Substitutions in a nanobody designed against Staphylococcus aureus MazF

Target, the endoribonuclease MazF: MIRRGDVYLADLSPVQGSEQGGVRPVVIIQNDTGNKYSPTVIVAAITGRINKAKIPTHVEIEKKKYKLDKDSVILLEQIRTLDKKRLKEKLTYLSDDKMKEVDNALMISLGLNAVAHQKN

Starting nanobody, numbered sequentially rather than by an antibody scheme: QLQLVETGGGLVKPGGSLRLSCVVSGFTLSDYAMAWVRQAPGKELEWVSSIDDYSDKTYYEDSVKGRFTISTDNAKNTLYLQMSSLKPEDTAVYYCARKDLLSDEPDYWGQGTQVTVSS

The two are predicted to dock like this:
Amino acid sequence: MIRRGDVYLADLSPVQGSEQGGVRPVVIIQNDTGNKYSPTVIVAAITGRINKAKIPTHVEIEKKKYKLDKDSVILLEQIRTLDKKRLKEKLTYLSDDKMKEVDNALMISLGLNAVAHQKN
Amino acid sequence: QLQLVETGGGLVKPGGSLRLSCVVSGFTLSDYAMAWVRQAPGKELEWVSSIDDYSDKTYYEDSVKGRFTISTDNAKNTLYLQMSSLKPEDTAVYYCARKDLLSDEPDYWGQGTQVTVSS
């Protein structure tokens, strides 16, 4: 069962199942009702650690804590809907504390915090 | 700046071999899925081969399987395509391409190198 906070390898080949490569990790950010009933999921990109400057839409994940092959960064400004059939194996899942960081970064990316921060 | 520079093309007789190189700069090669694509005169771009950043798994278009080998040297930031048993149908400009993180399409590619297979 796919759950919010799971990290999967996803097949991003141009044609689903074409085996042209493009398999890389993503994190599930869709709510669990959607994860259960929709044919699609919403994901954020995960890449190798390539940026020394922190921006508020990036969340770091340490390879040792999550048993990943390399230190990685979740990019909450890079999100996409994927067909569930593009999901390959589950690699790991993020802790509740890490998902709080993800939630905050996602709200910033979507402009939701700006409205909430100005509330009197 | 991001650059991908292909070299190693040339004129070769059928049955011959060439090794193409793609030196990248401005990014770390091992952080991206990479591909070779080609365009024969008057034809559309054709995907040839790919290598994944996470798993290092390789993929090949059916007509080149067993003849072409994609590989990387991460210390040199260089992608390779070893081509053997070349056929006239392999004549094309060959491009090195970088795949965007979540996109179906490359975001950067080089200017290409010409491979001509002719008697």

All structures and binding outcomes are computed, not measured.

Trial 1. Ser50Leu+Asp52Met alters CDR2 of the starting design, the first incumbent. Ser50 hydrogen-bonds to the backbone of MazF Gln20, and Asp52 to that of Gly22 and Val23. The change is predicted to hurt binding and is dropped. The variant has no reliable placement on the target, probably because neither hydrophobic side chain can supply those hydrogen bonds.

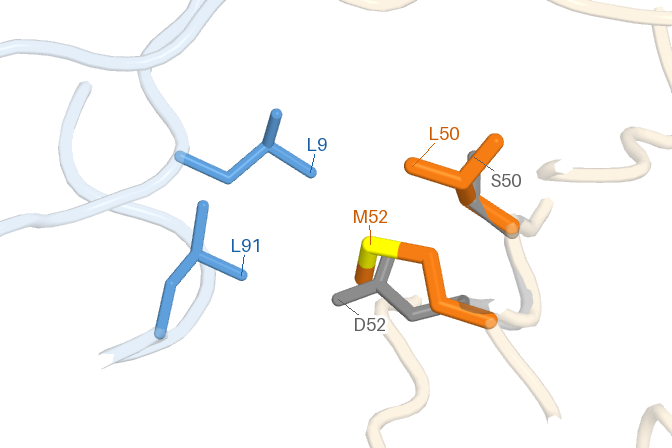
Ser50Leu+Asp52Met with MazF Leu9 and Leu91, the old binder overlaid on the new pose (old side chains gray, new orange, target residues blue). Throughout, dashed lines are the polar contacts of just the one model drawn; the discussion ignores those that don't recur across predictions.

Trial 2. Tyr54Trp+Asp104Gly replaces a CDR2 tyrosine resting on MazF Pro25 and a CDR3 aspartate salt-bridged to MazF Arg80. Carrying both, the nanobody is predicted to bind better than the incumbent and replaces it. Trp54 touches MazF Pro25 and Lys70, while Gly104 gives up the salt bridge and only grazes the target. Binder Asp31 and Asp53 gain backbone hydrogen bonds to MazF Thr47 and Lys70, respectively. The larger ring or a more flexible CDR3 could be responsible.

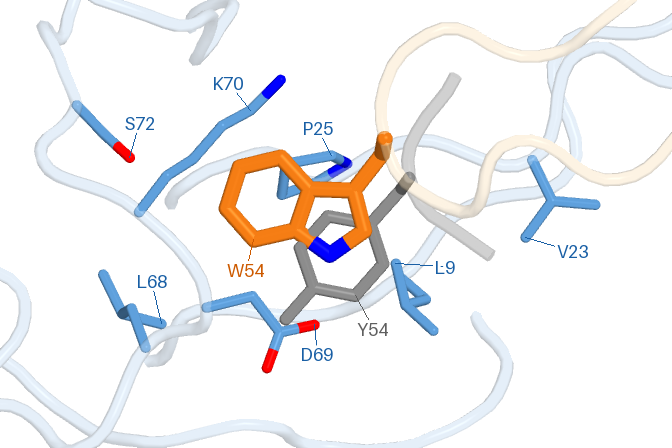
Tyr54Trp with MazF Pro25, Leu68 and Lys70.

Trial 3. Tyr59Asn shortens a CDR2 side chain lying against MazF Gln20 and Gly21. Modelled in complex with the target, the variant appears to be a weaker binder and is not kept. Asn59 reaches only Gln20, and binder Leu102 loses its contact with MazF Gln78 and its hydrogen bond to Arg80. New CDR1 hydrogen bonds do not compensate, suggesting that the ring helps seat the wider interface.

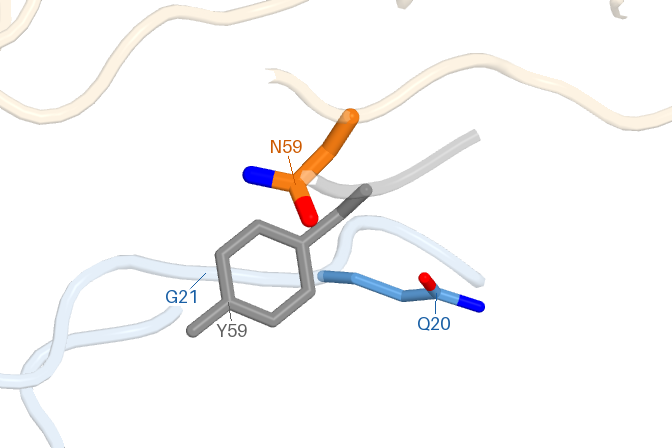
Tyr59Asn with MazF Gln20 and Gly21.

Trial 4. Tyr59Ser+Leu102Trp changes the same tyrosine and a CDR3 leucine nestled among MazF Ala45, Gln78, Ile79 and Arg80. Binding is expected to be far weaker than the incumbent's, and the pair is discarded. No dependable binding geometry emerges. Losing the ring at 59 probably contributes, and a rigid indole may poorly match the leucine's site.

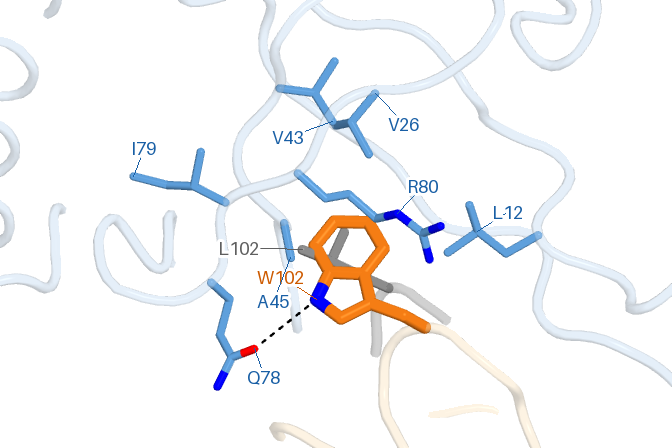
Leu102Trp with MazF Ala45, Gln78, Ile79 and Arg80.

Trial 5. Asp31His+Trp54Lys+Leu102Trp spans all three CDRs. Asp31 contacts MazF Thr47 and Gly48, Trp54 covers Pro25 and Lys70, and Leu102 occupies the site beside Ala45. Relative to the incumbent, the substitutions make a much poorer predicted binder and are dropped. Its contacts cannot be assigned with confidence. Trp102 is again suspect, and Lys54 may be repelled by MazF Lys70.

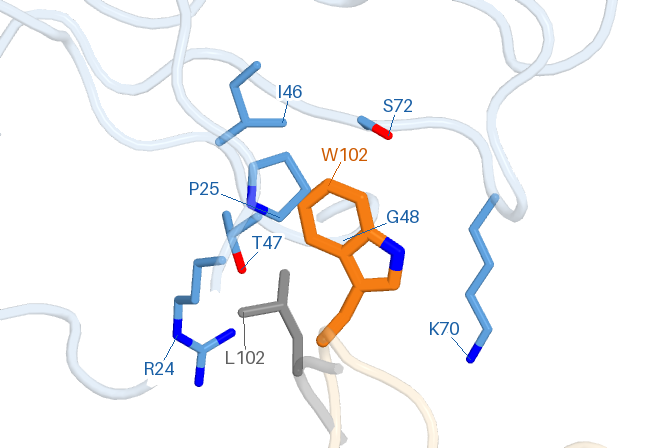
Leu102Trp with MazF Arg24, Pro25 and Thr47, the old binder overlaid on the new pose.

Trial 6. Trp54Phe+Lys99Leu shrinks the ring on MazF Pro25 and Lys70 and replaces a CDR3 lysine paired with MazF Glu19. The change is computed to weaken binding, so the incumbent stays. Phe54 keeps both neighbours, but Leu99 makes no lasting contact, and binder Trp47 loses MazF Ser18 and Glu19. The missing salt bridge is a plausible cause, although the smaller ring may share in the loss.

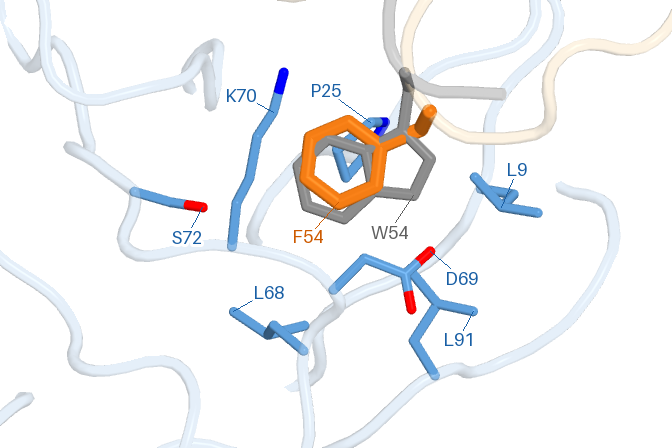
Trp54Phe with MazF Pro25, Leu68 and Lys70.

Trial 7. Ala33Ser+Trp54Tyr+Leu102Phe alters a CDR1 alanine with no persistent contact, the tryptophan on MazF Pro25 and Lys70, and the leucine beside MazF Ala45. With these substitutions, the nanobody is predicted to bind far worse than the incumbent, and none is kept. Its position on MazF is uncertain. An aromatic residue at 102 again accompanies a large loss, but the other substitutions cannot be excluded.

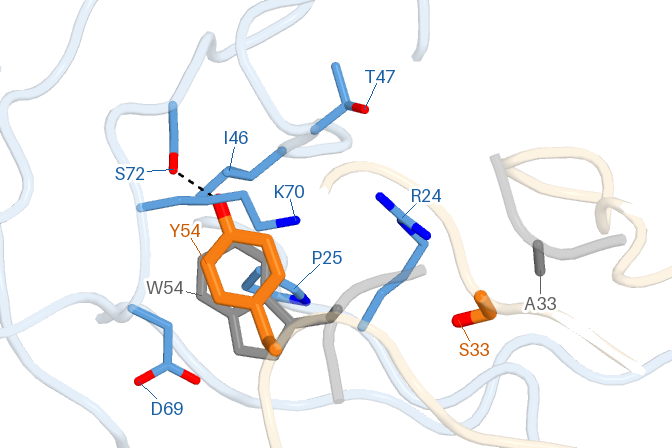
Ala33Ser+Trp54Tyr with MazF Arg24, Pro25, Thr47 and Lys70.

Trial 8. Glu105Tyr replaces a CDR3 glutamate that leans on MazF Pro14. The modelled variant seems about equal as a binder, and the incumbent is retained. Tyr105 still touches Pro14. Binder Asp31 gains a salt bridge to MazF Lys70 while binder Lys99 loses its own to Glu19, changes that may offset each other.

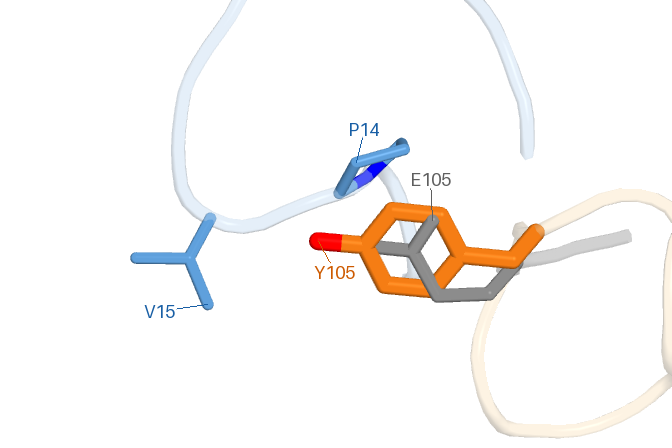
Glu105Tyr with MazF Pro14 and Val15.

Trial 9. Asp53Ser+Trp54Tyr+Tyr59Thr lies wholly in CDR2. Asp53 forms a salt bridge with MazF Arg24, Trp54 meets Pro25 and Lys70, and Tyr59 meets Gln20 and Gly21. Binding is expected to be much weaker than the incumbent's, and the variant is set aside. No well-defined complex is obtained, perhaps because a charge pair and aromatic packing are removed together.

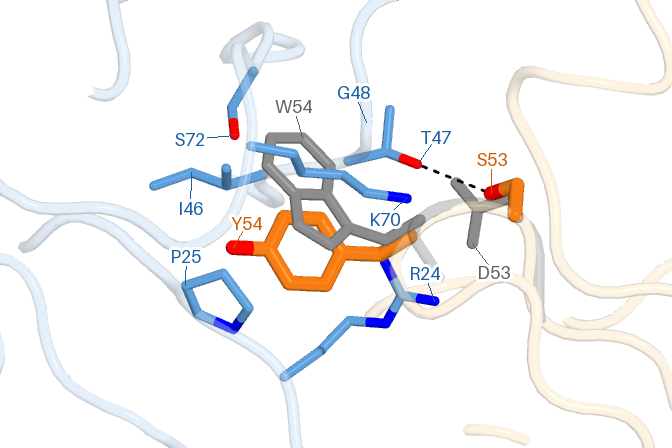
Asp53Ser+Trp54Tyr with MazF Arg24, Pro25 and Lys70, the old binder overlaid on the new pose.

Trial 10. Trp54Phe+Tyr59Leu+Glu105Met changes side chains that touch MazF around Pro25, Gln20 and Pro14, respectively. Relative to the incumbent, this gives a far poorer predicted binder, which is dropped. Its orientation is too uncertain to interpret. Leucine may be an inadequate stand-in for the flat ring at 59, though that substitution is not isolated.

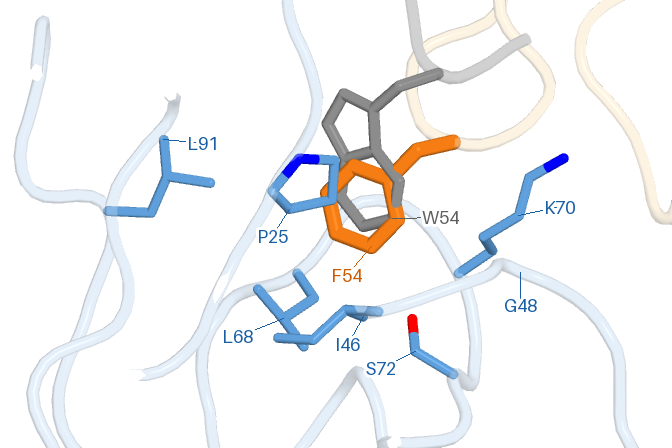
Trp54Phe with MazF Pro25, Ile46, Leu68 and Lys70.

Trial 11. Leu29Ile+Ser55Thr makes conservative changes in CDR1 and CDR2, at residues with no consistent target contact. The change is predicted to help binding, and the variant becomes the incumbent. Ile29 stays off the interface, Thr55 just brushes MazF Val23, and the backbone hydrogen bond to MazF Lys70 passes from binder Asp53 to Ser30. These contacts do not explain the gain; the beta-branched side chains may subtly reshape the loops.

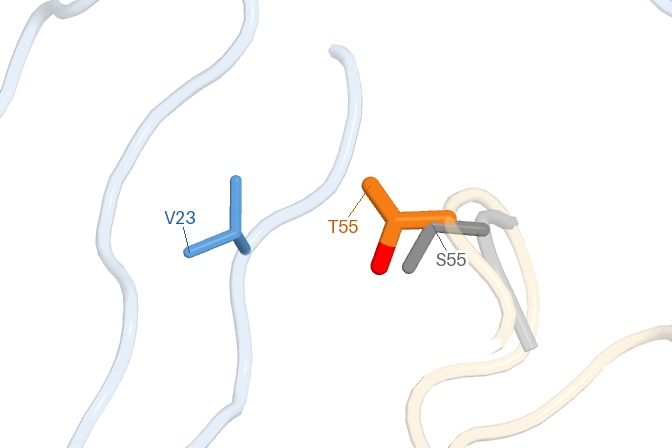
Ser55Thr with MazF Val23.

Trial 12. Trp54Tyr+Leu102Phe replaces the tryptophan, now against MazF Pro25, Leu68 and Lys70, and the leucine against MazF Ala45 and Gln78 to Arg80. Carrying the pair, the nanobody is predicted to bind far worse than the incumbent, which stands. Tyr54 trades MazF Leu68 and Lys70 for Thr47, Gly48 and Asp69, while Phe102 additionally reaches MazF Leu12 and Val43. Binder Asp31 loses its backbone hydrogen bonds to MazF Arg24 and Thr47, suggesting that the new packing comes at the cost of displacing CDR1.

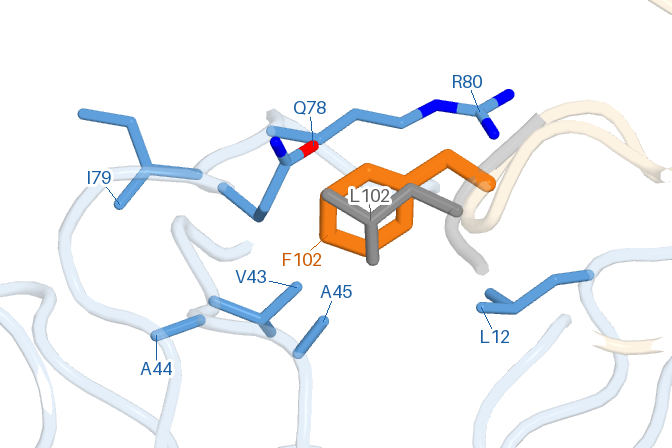
Leu102Phe with MazF Leu12, Val43, Ala45 and Arg80.

Trial 13. Trp54Leu+Lys99Glu removes the ring on MazF Pro25, Leu68 and Lys70 and reverses the charge paired with MazF Glu19. Modelled with the target, the variant appears to be a much weaker binder and is discarded. It adopts no trustworthy binding mode. Repulsion between binder Glu99 and MazF Glu19, and reduced packing at 54, are both plausible causes.

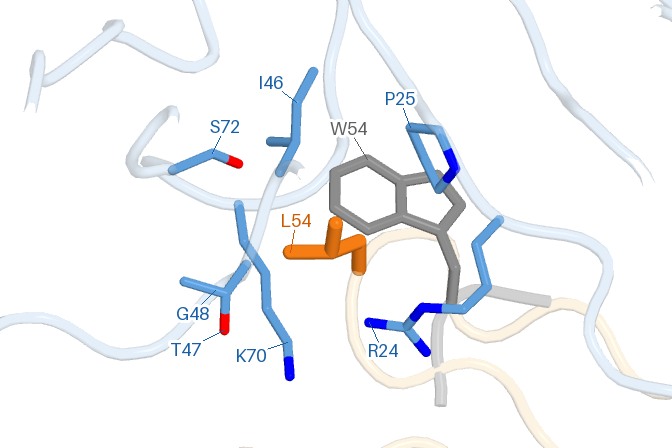
Trp54Leu with MazF Arg24, Pro25 and Lys70.

Trial 14. Asp31Asn+Ser103Ile+Glu105Trp alters CDR1 and CDR3. Asp31 touches MazF Gly48 and bonds through its backbone to Arg24 and Thr47, Ser103 skims MazF Leu12 to Pro14 and Arg80, and Glu105 rests on Pro14. Binding is expected to be stronger than the incumbent's, and all three are carried forward. Asn31 keeps its bonds and adds packing against Thr47 and a hydrogen bond to the Gly48 backbone. Ile103 remains peripheral, Trp105 stays on Pro14, and binder Leu101 gains a backbone hydrogen bond to Arg24. The asparagine amide, a donor that aspartate lacks, may contribute, but its share is unresolved.

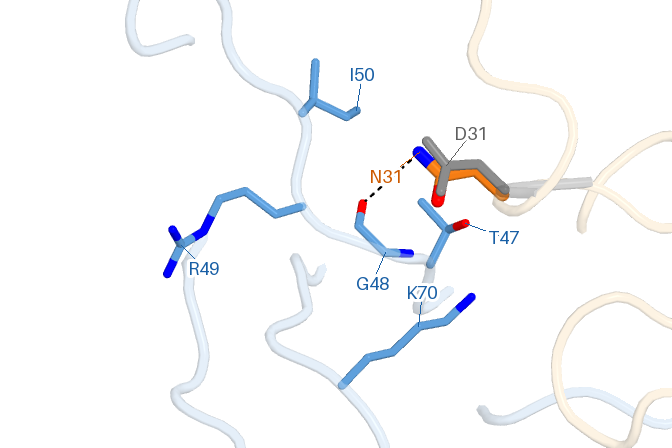
Asp31Asn with MazF Thr47, Gly48 and Arg49.

Trial 15. Trp105Lys exchanges the ring on MazF Pro14 for a flexible, positively charged side chain. Relative to the incumbent, it makes a better predicted binder and is kept. Lys105 also lies against Pro14, so the contacts do not explain the gain. Longer-range attraction to MazF Glu19 is one possibility.

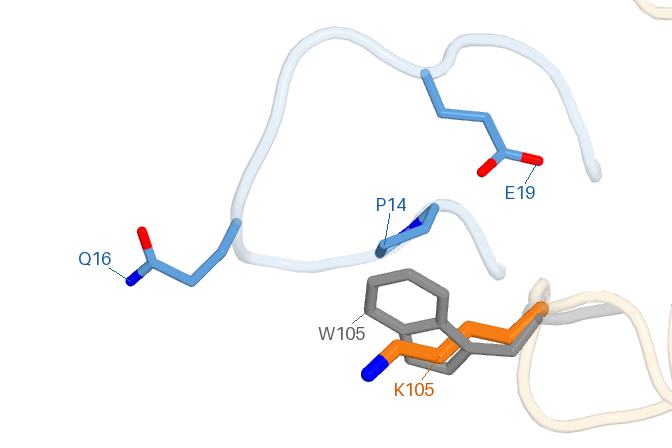
Trp105Lys with MazF Pro14, Gln16 and Glu19.

The best design overall, predicted to bind far better than the start and with a confidently modelled interface, carries Leu29Ile+Asp31Asn+Tyr54Trp+Ser55Thr+Ser103Ile+Asp104Gly+Glu105Lys.

Final nanobody: QLQLVETGGGLVKPGGSLRLSCVVSGFTISNYAMAWVRQAPGKELEWVSSIDDWTDKTYYEDSVKGRFTISTDNAKNTLYLQMSSLKPEDTAVYYCARKDLLIGKPDYWGQGTQVTVSS

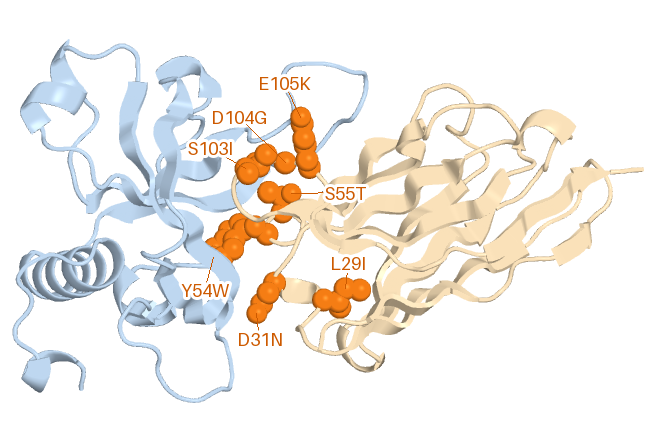
The final complex, with MazF pale blue, the nanobody pale orange and side chains that differ from the start as orange spheres.

The predictions favor a binder that meets the MazF segment from Ser18 to Val23 with both small polar and aromatic side chains. Binder Ser50 and Asp52 hydrogen-bond to its backbone, while framework Trp47 and CDR2 Tyr59 lie against it. Complementary charges accompany these contacts, with binder Asp53 facing MazF Arg24 and binder Lys99 facing MazF Glu19. In the favored design, Trp54 covers MazF Pro25, Leu68 and Lys70, and Asn31 bonds along MazF Thr47 to Arg49. Binder Leu101 and Leu102 supply aliphatic packing around MazF Ala45 and backbone hydrogen bonds to Arg24 and Arg80. At binder position 105, lysine is preferred to tryptophan.

The predictions disfavor variants with aromatic residues at 102, hydrophobic residues at 50 and 52, or replacements for Asp53, Trp54, Tyr59 or Lys99. Of these, only the cost at 59 is shown by a single substitution; the rest are inferred from combinations. Additional contacts alone do not ensure stronger predicted binding, particularly when existing hydrogen bonds are lost.